User: Which surface of the target does this minibinder cover? The target is a Tir chaperone protein (CesT) family member from Shewanella, possibly one domain of it, and the binder is 79 residues long.
Target sequence: MSEQYKQAISSLYKALSLTMPEIEKITSLQIGEQVAHITEHPEGQLLMFSDIGVIDNFNLTELLKLNMFSQSVYKPVIGLDTHSNSAVIWSRQSLSNGASELVYQQLEQLSQASDIAIDSVKEGAVVITEPSFDVNRFRV
Starting binder sequence: QALRLILVFQSADGKIRIRAYFEENFDADGKYYTITIFIYYKDENGEAYVDIFTFKFDENGRLLLFRARRRRISPVKNQ

Predicted starting complex, target first:
């Protein structure tokens, strides 16, 4: 875990006025009902990702529309984790861009995009089975 | 830039922080614009929150969508 990564996490916690924990390989923040996970993977790259629910709850055509390319370099991508059958929203940026401000922006864009994606949940969807998303599968 | 941070504000006592973005984008219906406002604060119990306001406009400036969400922010232990 690089010093740039540790500094990025420290700056983020300070900006959010949160008590700084011991920095581990994965940092997790609850934002409403979603959990944002933050890690350095590969080296020099800041990866953020969140499980947004079982894929069966979503209209797949609407999710694909959300994945269209954008002029925004911070636009998160929506993928499918076949192990947990969950939709996962994620984004990655270079730590060599250097600014702790970019980490804050990355988190804000992930949170907004998560809200938009969740709005595409099928109307009348019944809770089928709560998915088990284990973030430790992504620990490197 | 298609996405721009257009506002950064912190109150004098540090209790309120506001960040706002402007984005130009495209979907199946054509070009649209989005303004997203993040407002960070703590309640009287010290719990951290962000209110997220999203305004979506068509290319002529007509409001297409308004969304508001309040989300509590807290660290999570990875266990």
């Amino acid at each position: 875990m690089s010093e740039q990564y540790k500094q990025a996490i420290s700056s983020l916690y300070k900006a959010l006025s949160l008590t700084m924990p011991e920095i581990e390989k994965i940092t997790s923040l609850q934002i409403g009902e979603q959990v944002a996970h933050i890690t350095e993977h590969p080296e020099g790259q800041l990866l953020m990702f969140s499980d947004i629910g079982v894929i069966d709850n979503f209209n797949l055509t609407e999710l694909l529309k959300l994945n269209m390319f954008s002029q925004s370099v911070y636009k998160p991508v929506i993928g499918l984790d076949t192990h947990s059958n969950s939709a996962v929203i994620w984004s990655r940026q270079s730590l060599s861009n250097g600014a702790s401000e970019l980490v804050y922006q990355q988190l804000e864009q992930l949170s907004q995009a998560s809200d938009i994606a969740i709005d595409s949940v099928k109307e009348g969807a019944v809770v089928i089975t709560e998915p088990s998303f284990d973030v430790n599968r992504f620990r490197v | 830039q298609a996405l721009r941070l257009i506002l950064v504000f912190q109150s004098a006592d540090g209790k309120i922080r506001i960040r706002a973005y402007f984005e130009e984008n495209f979907d199946a219906d054509g070009k649209y614009y989005t303004i997203t406002i993040f407002i960070y604060y703590k309640d009287e119990n010290g719990e951290a929150y962000v209110d997220i306001f999203t305004f979506k406009f068509d290319e002529n400036g007509r409001l297409l969508l308004f969304r508001a969400r309040r989300r509590r922010i807290s660290p999570v232990k990875n266990q």

Model: It covers a groove-like stretch made from several parts of the target. One side is a helical face running from Glu101 through Tyr104, Gln105, Glu108 and Gln112 to Asp115 and Asp119, which is rich in acidic and polar side chains. Next to it lie the exposed edge of a strand, Ser28 to Gln30, and a greasier patch around Tyr13, Leu16 and Leu18. A polar loop, Ser70 to Tyr74, borders the rest.

The binder answers the acids with arginines: Arg19 pairs with Glu101 and Glu108, Arg67 and Arg69 with Asp119, and Arg71 with Asp115. Its Tyr40 packs on Leu16 and Tyr104, and its last strand bonds backbone to backbone with the target's edge strand. All of this is computed, not measured: the complexes are predicted structures, and each verdict on binding comes from scoring the predicted interface.

User: The first mutant combines two mutations, asparagine 25 to aspartate on strand 2 and lysine 42 to phenylalanine on strand 3. Asn25 hydrogen-bonds to the target's Ser70, while Lys42 packs on Ser17 and hydrogen-bonds to its backbone. What happens?

Model: The pair is predicted to strengthen binding, so this mutant becomes the parent sequence. Asp25 keeps the bond to Ser70, packs on it, and adds a hydrogen bond to the backbone of Gln71. Phe42 gives up its hydrogen bond but still packs on Ser17. A charged aspartate plausibly suits this polar loop, but the mutations arrive together, so neither can be given the credit.

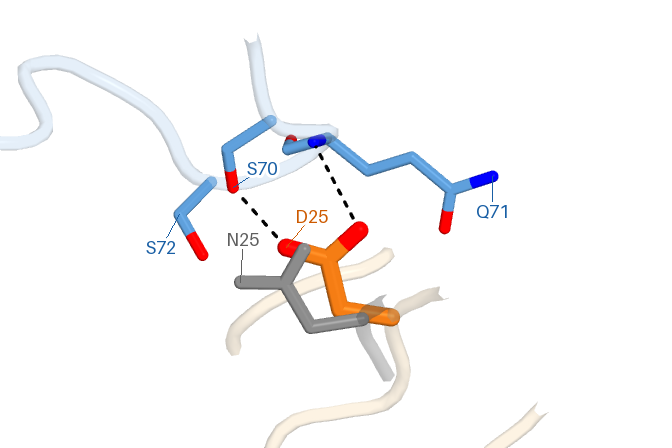
Asparagine 25 to aspartate, with the old side chain in gray, the new one in orange and the target's Ser70, Gln71 and Ser72 in blue. The close-ups each come from a single predicted structure, whose polar contacts are dashed; the text counts only contacts that most of the models share.

User: Next is arginine 71 to lysine, on strand 5. Arg71 packs on the target's Ile31 and Gly32 and forms a salt bridge with Asp115. Does the shorter side chain matter?

Model: It is predicted to strengthen binding, and the lysine joins the parent sequence. Lys71 retains the packing and the salt bridge, and it also hydrogen-bonds to Ser111, both to its side chain and to its backbone. Since the positive charge is kept, those extra bonds are a possible reason for the gain.

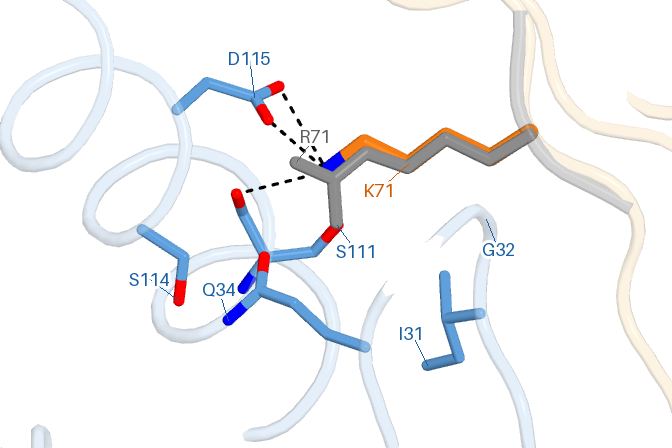
Arginine 71 to lysine, near the target's Ile31, Gly32, Gln34, Ser111, Ser114 and Asp115.

User: Now asparagine 78 to glutamate, in the loop at the binder's tail. In the current parent sequence, Asn78 packs on the target's Glu24 and hydrogen-bonds to it.

Model: This mutation is predicted to leave binding about unchanged, and the parent sequence stays as it is. Glu78 has no lasting contact with the target at all. The lost contact with Glu24 therefore seems to contribute little.

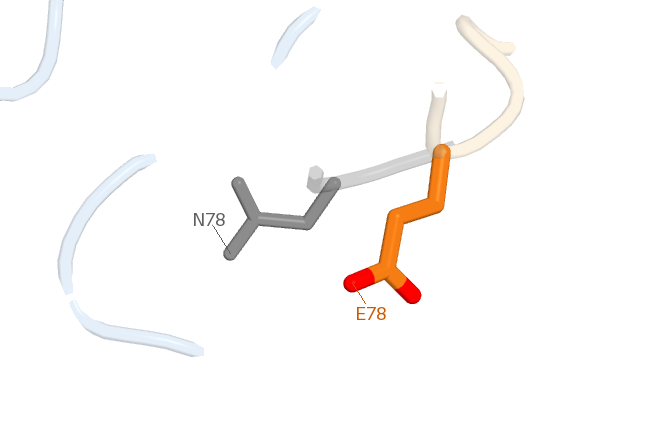
Asparagine 78 to glutamate, with the old binder laid onto the new pose and no target residue close enough to be drawn.

User: What about isoleucine 73 to asparagine, on strand 5? Ile73 makes only light contact with the target's Leu18 and Gln30.

Model: Despite those slender contacts, the mutation is predicted to weaken binding severely, and it is not kept. Asn73 still touches Leu18 and Gln30 lightly and reaches Ile31 as well, while Arg69 gains a salt bridge with Asp115. The listed contacts don't explain so large a loss. Swapping a greasy side chain for a polar one may be the underlying problem.

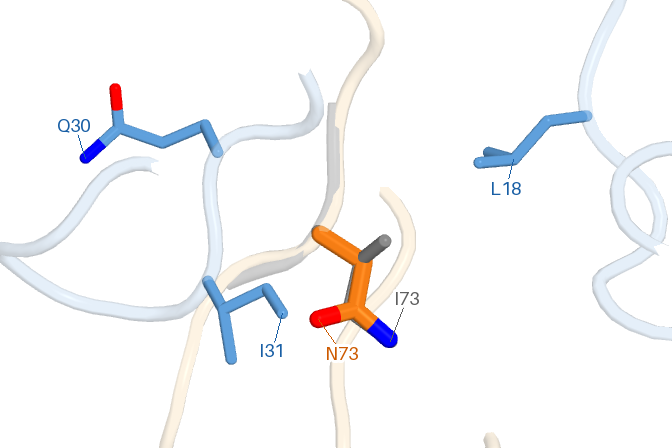
Isoleucine 73 to asparagine, near the target's Leu18, Gln30 and Ile31.

User: The next mutant pairs glutamine 1 to aspartate, at the binder's first residue, with serine 74 to threonine, on strand 5. Gln1 has no steady contact, and Ser74 bonds backbone to backbone with the target's Gln30.

Model: Binding is predicted to stay about level, so the parent sequence is retained. Asp1 comes lightly against the target's loop from Gln71 to Tyr74, and Thr74 makes the same backbone bond as serine. Pro75 additionally packs on Leu29. The preserved backbone bond fits the lack of change.

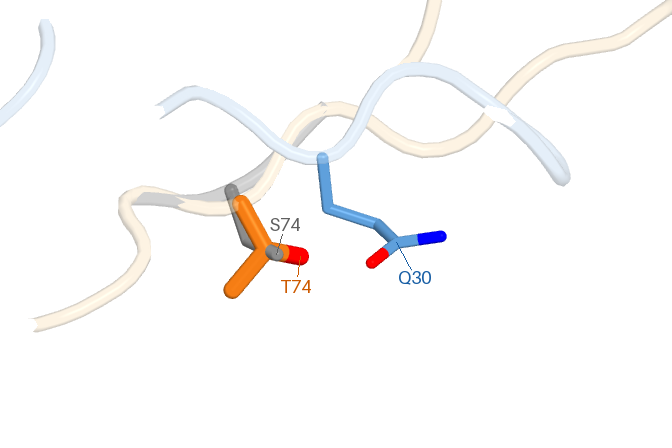
Serine 74 to threonine, beside the target's Gln30.

User: Suppose glutamine 1 to aspartate is paired instead with a change in the binder's own Glu24, glutamate 24 to asparagine, on strand 2. Glu24 only grazes the target's Gln71.

Model: The mutant is predicted to bind about as well as the parent sequence, which remains in place. Asp1 again lies lightly along Gln71 to Tyr74, and Asn24 grazes Gln71 just as glutamate does. Elsewhere, Arg17 gains a hydrogen bond to Tyr104, Phe26 packs on Phe69 and Phe42 packs on Ser17. Both mutated positions sit at the margin of the contact, which may be why little changes.

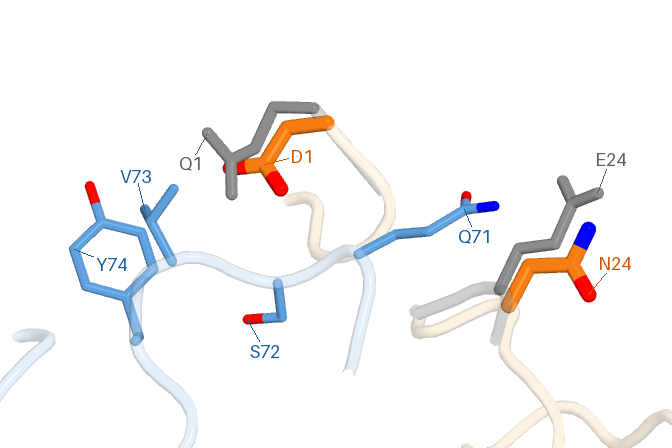
Glutamine 1 to aspartate with glutamate 24 to asparagine, near the target's Gln71, Ser72, Val73 and Tyr74.

User: And serine 74 to threonine alone, with its backbone bond to the target's Gln30 at stake?

Model: On its own, the mutation is predicted to make no real difference, and the parent sequence stands. Thr74 keeps the backbone bond to Gln30. Because that bond comes from the main chain, the small side chain seems free to vary between these two residues.

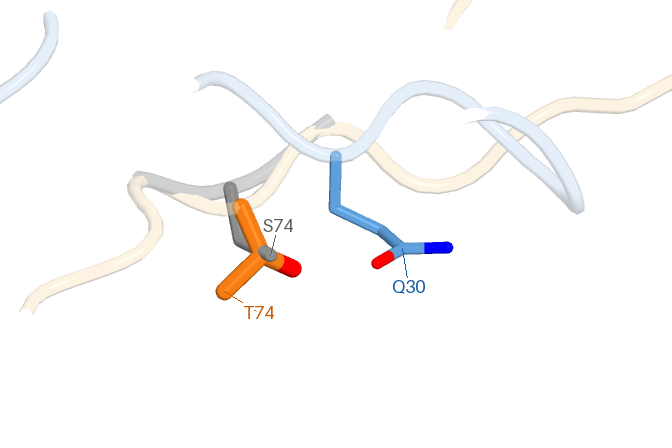
Serine 74 to threonine as a single mutation, beside the target's Gln30.

User: Consider alanine 28 to aspartate, in a loop, together with threonine 36 to isoleucine, on strand 3. Ala28 touches nothing steadily, and Thr36 packs on the target's Gln112.

Model: Again the prediction is about even, and the parent sequence is unchanged. Asp28 finds no partner, while Ile36 packs on Gln112 as threonine does. Around them, Gln1 forms a backbone hydrogen bond to Gln71, Asp25 packs on that residue and Phe42 on Ser17, while Phe26 loses its packing on Gln71. Retained packing at position 36 is consistent with the result.

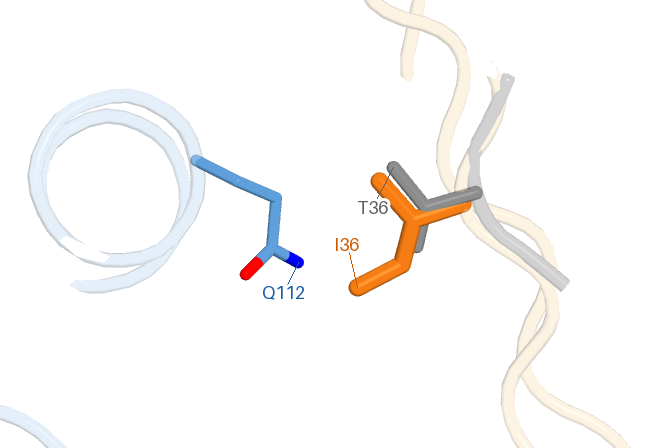
Threonine 36 to isoleucine, beside the target's Gln112.

User: Back at the tail, try asparagine 78 to lysine. Asn78 packs on and hydrogen-bonds to the target's acidic Glu24, so could a positive charge do more there?

Model: Binding is predicted to hold about steady, and the mutation is not carried forward. Lys78 settles into no steady contact, even with an acid nearby. As with glutamate at this position, losing the asparagine's contact appears to cost little.

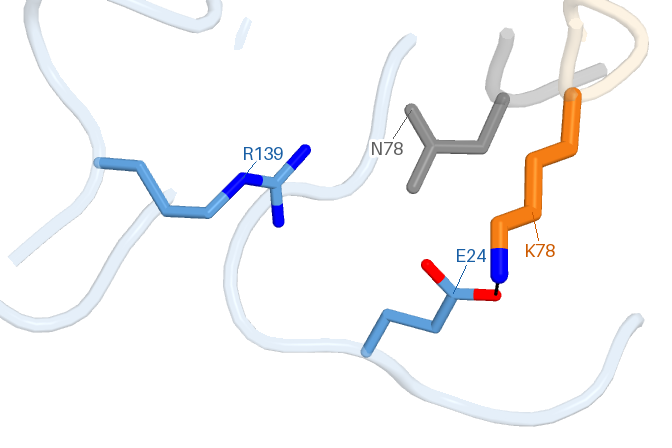
Asparagine 78 to lysine, near the target's Glu24 and Arg139.

User: How about arginine 72 to lysine, on strand 5? Arg72 holds the target's Gly32 through a bond between the two backbones.

Model: The swap is predicted to be close to neutral for binding, so the parent sequence stays. Lys72 makes the same backbone bond to Gly32, and Phe42 packs on Ser17. The contact belongs to the main chain, which probably explains why the new side chain matters little.

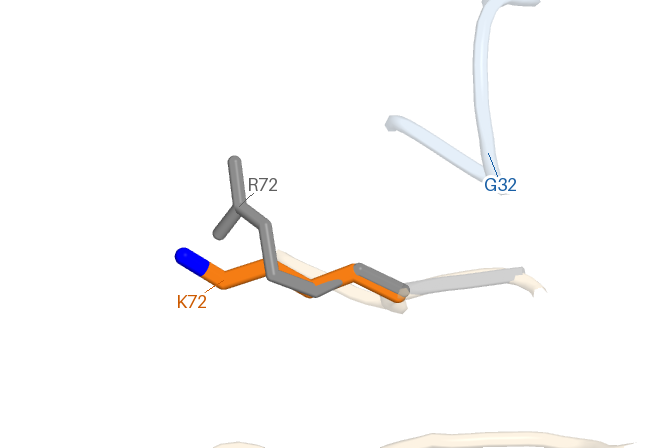
Arginine 72 to lysine, beside the target's Gly32.

User: Now arginine 19 to methionine, on strand 2. Arg19 forms salt bridges with the target's Glu101 and Glu108 and packs on Tyr104 and Glu108.

Model: Here the mutation is predicted to weaken binding, and it is dropped. Met19 packs on Tyr104 but loses both salt bridges. New packing appears elsewhere, from Phe38 on Gln112, Phe42 on Ser17 and Ile73 on Leu16, while Thr36 loses Gln112 and Arg67 loses Ile116. The likely reason is that an uncharged side chain leaves two target acids without their positive partner.

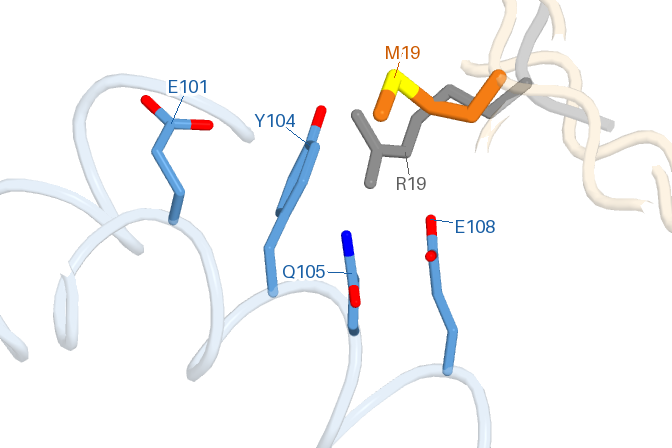
Arginine 19 to methionine, near the target's Glu101, Tyr104, Gln105 and Glu108.

User: The next mutant has leucine 3 to threonine, on strand 1, plus alanine 28 to aspartate. Leu3 packs on the target's Tyr74 and Gln109, and Ala28 has no steady contact.

Model: The pair is predicted to leave binding roughly where it is, and the parent sequence is kept. Thr3 has only light contact with Ser72, Gln105 and Gln109, and Asp28 lightly meets the target's Lys65. Phe42 also packs on Ser17. The leucine's packing may be worth little here, though the second mutation could be masking a small cost.

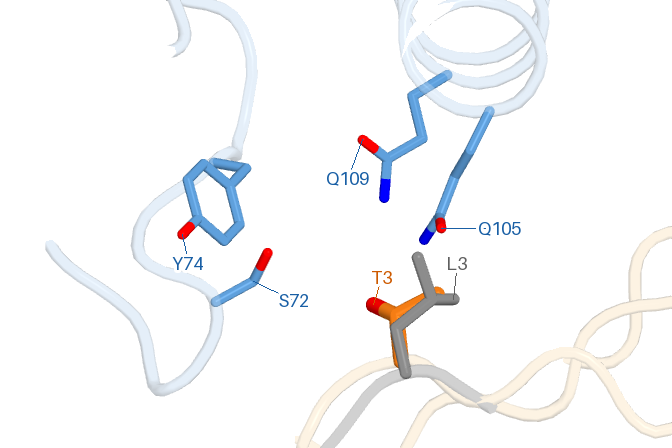
Leucine 3 to threonine, near the target's Ser72, Tyr74, Gln105 and Gln109.

User: What if alanine 2 to leucine, in the loop near the start of the chain, comes with lysine 71 to asparagine? Ala2 packs on the target's Gln71. Lys71 packs on Ile31 and Gly32, bonds to Ser111 and pairs with Asp115.

Model: Surprisingly, this mutant is predicted to bind about as well as the parent sequence, which it does not replace. Leu2 still packs on Gln71. Asn71 keeps the packing on Ile31 and Gly32 but loses the salt bridge and the bonds to Ser111. Arg67 now hydrogen-bonds to the backbone of Asp115 and packs on Asp119, while Pro75 loses Leu18. Either something offsets the lost lysine contacts, or they matter less than they appear to; the paired mutations cannot settle which.

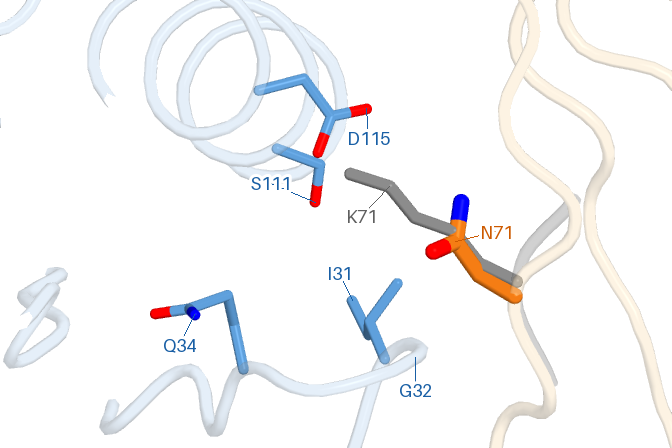
Lysine 71 to asparagine, near the target's Ile31, Gly32, Gln34, Ser111 and Asp115.

User: Return to Arg19, with its salt bridges to Glu101 and Glu108 and its packing on Tyr104 and Glu108. What does arginine 19 to leucine do?

Model: It is predicted to weaken binding, so arginine remains. Leu19 packs on Tyr104 alone. Phe38 picks up packing on Gln112 and Phe42 on Ser17, but Arg67 loses Ile116. A greasy side chain cannot answer the two acids, which matches the result with methionine.

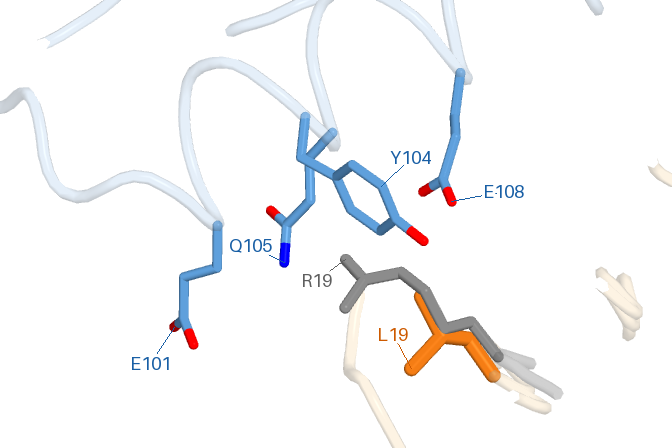
Arginine 19 to leucine, near the target's Glu101, Tyr104, Gln105 and Glu108.

User: Would a polar replacement do better, arginine 19 to glutamine? The same two salt bridges are at stake.

Model: Polarity alone does not rescue the position: the mutation is predicted to weaken binding, and the parent sequence stays. Gln19 packs on Tyr104 and hydrogen-bonds to it, and Arg17 bonds to Tyr104 too. Phe26 moves its packing from Gln71 to Phe69, Phe42 packs on Ser17, and Arg67 loses Ile116. What glutamine lacks is the positive charge, the probable cause of the loss.

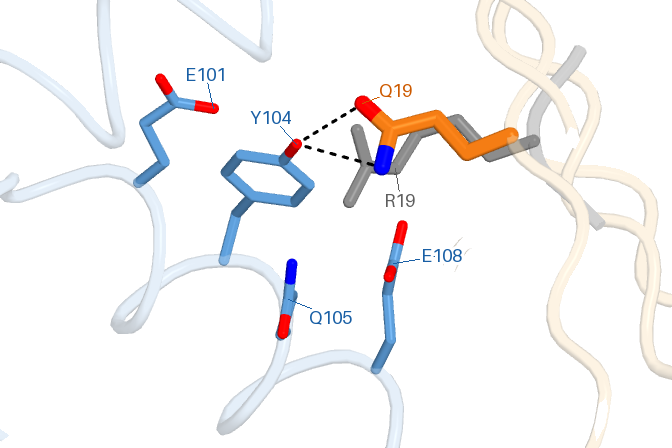
Arginine 19 to glutamine, near the target's Glu101, Tyr104, Gln105 and Glu108.

User: Next, leucine 3 to phenylalanine is combined with arginine 72 to histidine. Leu3 packs on the target's Tyr74 and Gln109, and Arg72 has its backbone bond to Gly32.

Model: Predicted binding barely shifts, and neither mutation is taken up. Phe3 packs on Gln109 but not Tyr74, while His72 keeps the backbone bond. Ala2 now packs on Ser72 and Phe42 on Ser17, and Phe26 loses Gln71. The extra bulk at position 3 brings no visible advantage, though the two effects are not separated.

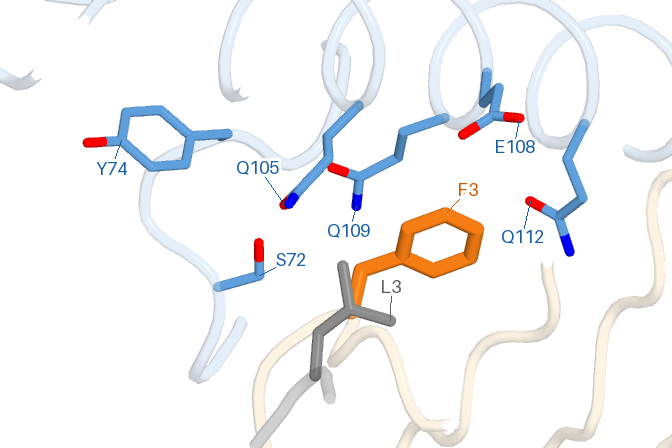
Leucine 3 to phenylalanine, near the target's Ser72, Tyr74, Gln105, Glu108, Gln109 and Gln112.

User: Then tyrosine 40 to glutamate, on strand 3. Tyr40 packs on the target's Leu16 and Tyr104 and hydrogen-bonds to Glu108.

Model: This one is predicted to weaken binding drastically, and tyrosine stays. Glu40 packs on and hydrogen-bonds to Tyr104 but loses Leu16, and it places a negative charge near Glu108. Arg19 no longer packs on Glu108, Arg69 loses its salt bridge with Asp119, and Pro75 loses Tyr13. New packing by Phe42 on Ser17, Ile52 on Gln112 and Ile73 on Leu16 does not make up for this. Trading an aromatic ring for an acid beside another acid is the likely fault.

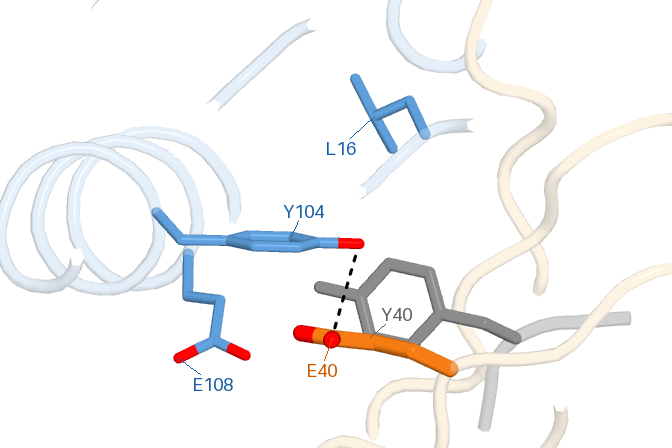
Tyrosine 40 to glutamate, near the target's Leu16, Tyr104 and Glu108.

User: What of arginine 62 to asparagine, in a loop where the arginine has no steady contact with the target?

Model: As far as the prediction shows, binding is about unaffected, and the parent sequence is kept. Asn62 makes no steady contact either, and the only gain is Phe42 packing on Ser17. A residue away from the interface has little direct influence on it.

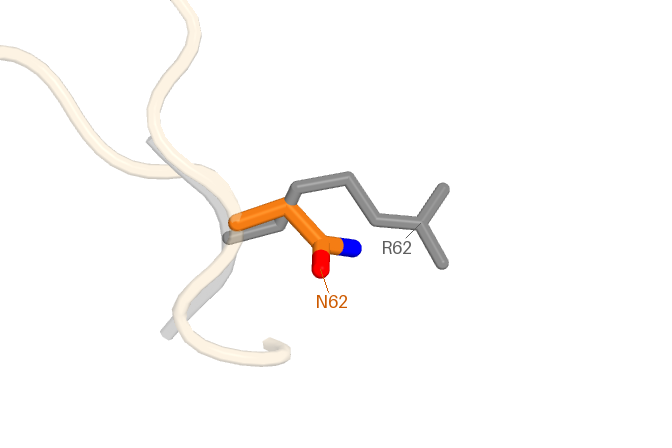
Arginine 62 to asparagine, with no target residue close enough to be drawn.

User: And arginine 19 to glutamate, reversing the charge that pairs with the target's Glu101 and Glu108?

Model: The reversal is predicted to weaken binding greatly, more than the neutral replacements do, and it is rejected. Glu19 packs on and hydrogen-bonds to Tyr104 but sits near Glu108 with the same charge. Thr54 gains a bond to Gln112 and Asn78 one to the backbone of Ile26, and Phe42 packs on Ser17. Meanwhile Arg17 loses the backbone of Ala15, and Arg67 loses Ile116. Repulsion, on top of the lost salt bridges, probably accounts for the larger drop.

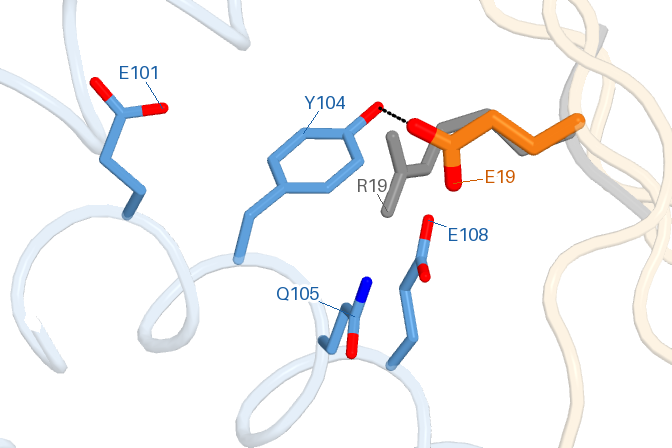
Arginine 19 to glutamate, near the target's Glu101, Tyr104, Gln105 and Glu108.

User: Which design comes out best overall, and what does it carry?

Model: The best is the starting binder with asparagine 25 to aspartate, lysine 42 to phenylalanine and arginine 71 to lysine. It is predicted to bind more strongly than the start, though whether it binds in reality is unknown.
Final binder sequence: QALRLILVFQSADGKIRIRAYFEEDFDADGKYYTITIFIYYFDENGEAYVDIFTFKFDENGRLLLFRARRKRISPVKNQ

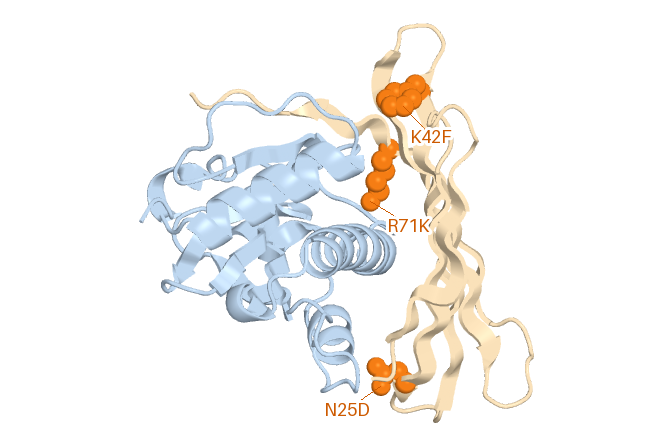
The whole final complex, with the target in pale blue, the binder in pale orange and the side chains that differ from the start as orange spheres.

User: So what does this target want from a binder?

Model: Above all, the predictions favor a positive charge facing Glu101 and Glu108. At position 19, arginine does this job; greasy and neutral polar replacements weaken predicted binding, and glutamate weakens it far more. Lysine is untested there.

Position 40 favors an aromatic residue that can pack on Leu16 and Tyr104 and also hydrogen-bond to Glu108, as tyrosine does. Position 73 favors a greasy residue such as isoleucine over asparagine, although the contacts do not show why. Only one replacement is tried at each.

At position 71, lysine is favored over arginine near Ser111 and Asp115. How much its polar contacts matter is less certain, since asparagine, paired with a mutation at position 2, is predicted to do about as well. Aspartate 25 beside Ser70 and Gln71 and phenylalanine 42 beside Ser17 are favored as a pair, with their shares unknown.

Positions 72 and 74 meet the target's edge strand through their backbone, so the side chains tried there change little. Positions 3, 36 and 78 also look tolerant, with the caution that the mutations at 3 and 36 come in pairs.

What to avoid is an acid facing the target's acidic helices, or a polar residue in place of isoleucine 73. An acid is not barred everywhere: aspartate 25 sits by a polar loop, within a pair that the predictions favor.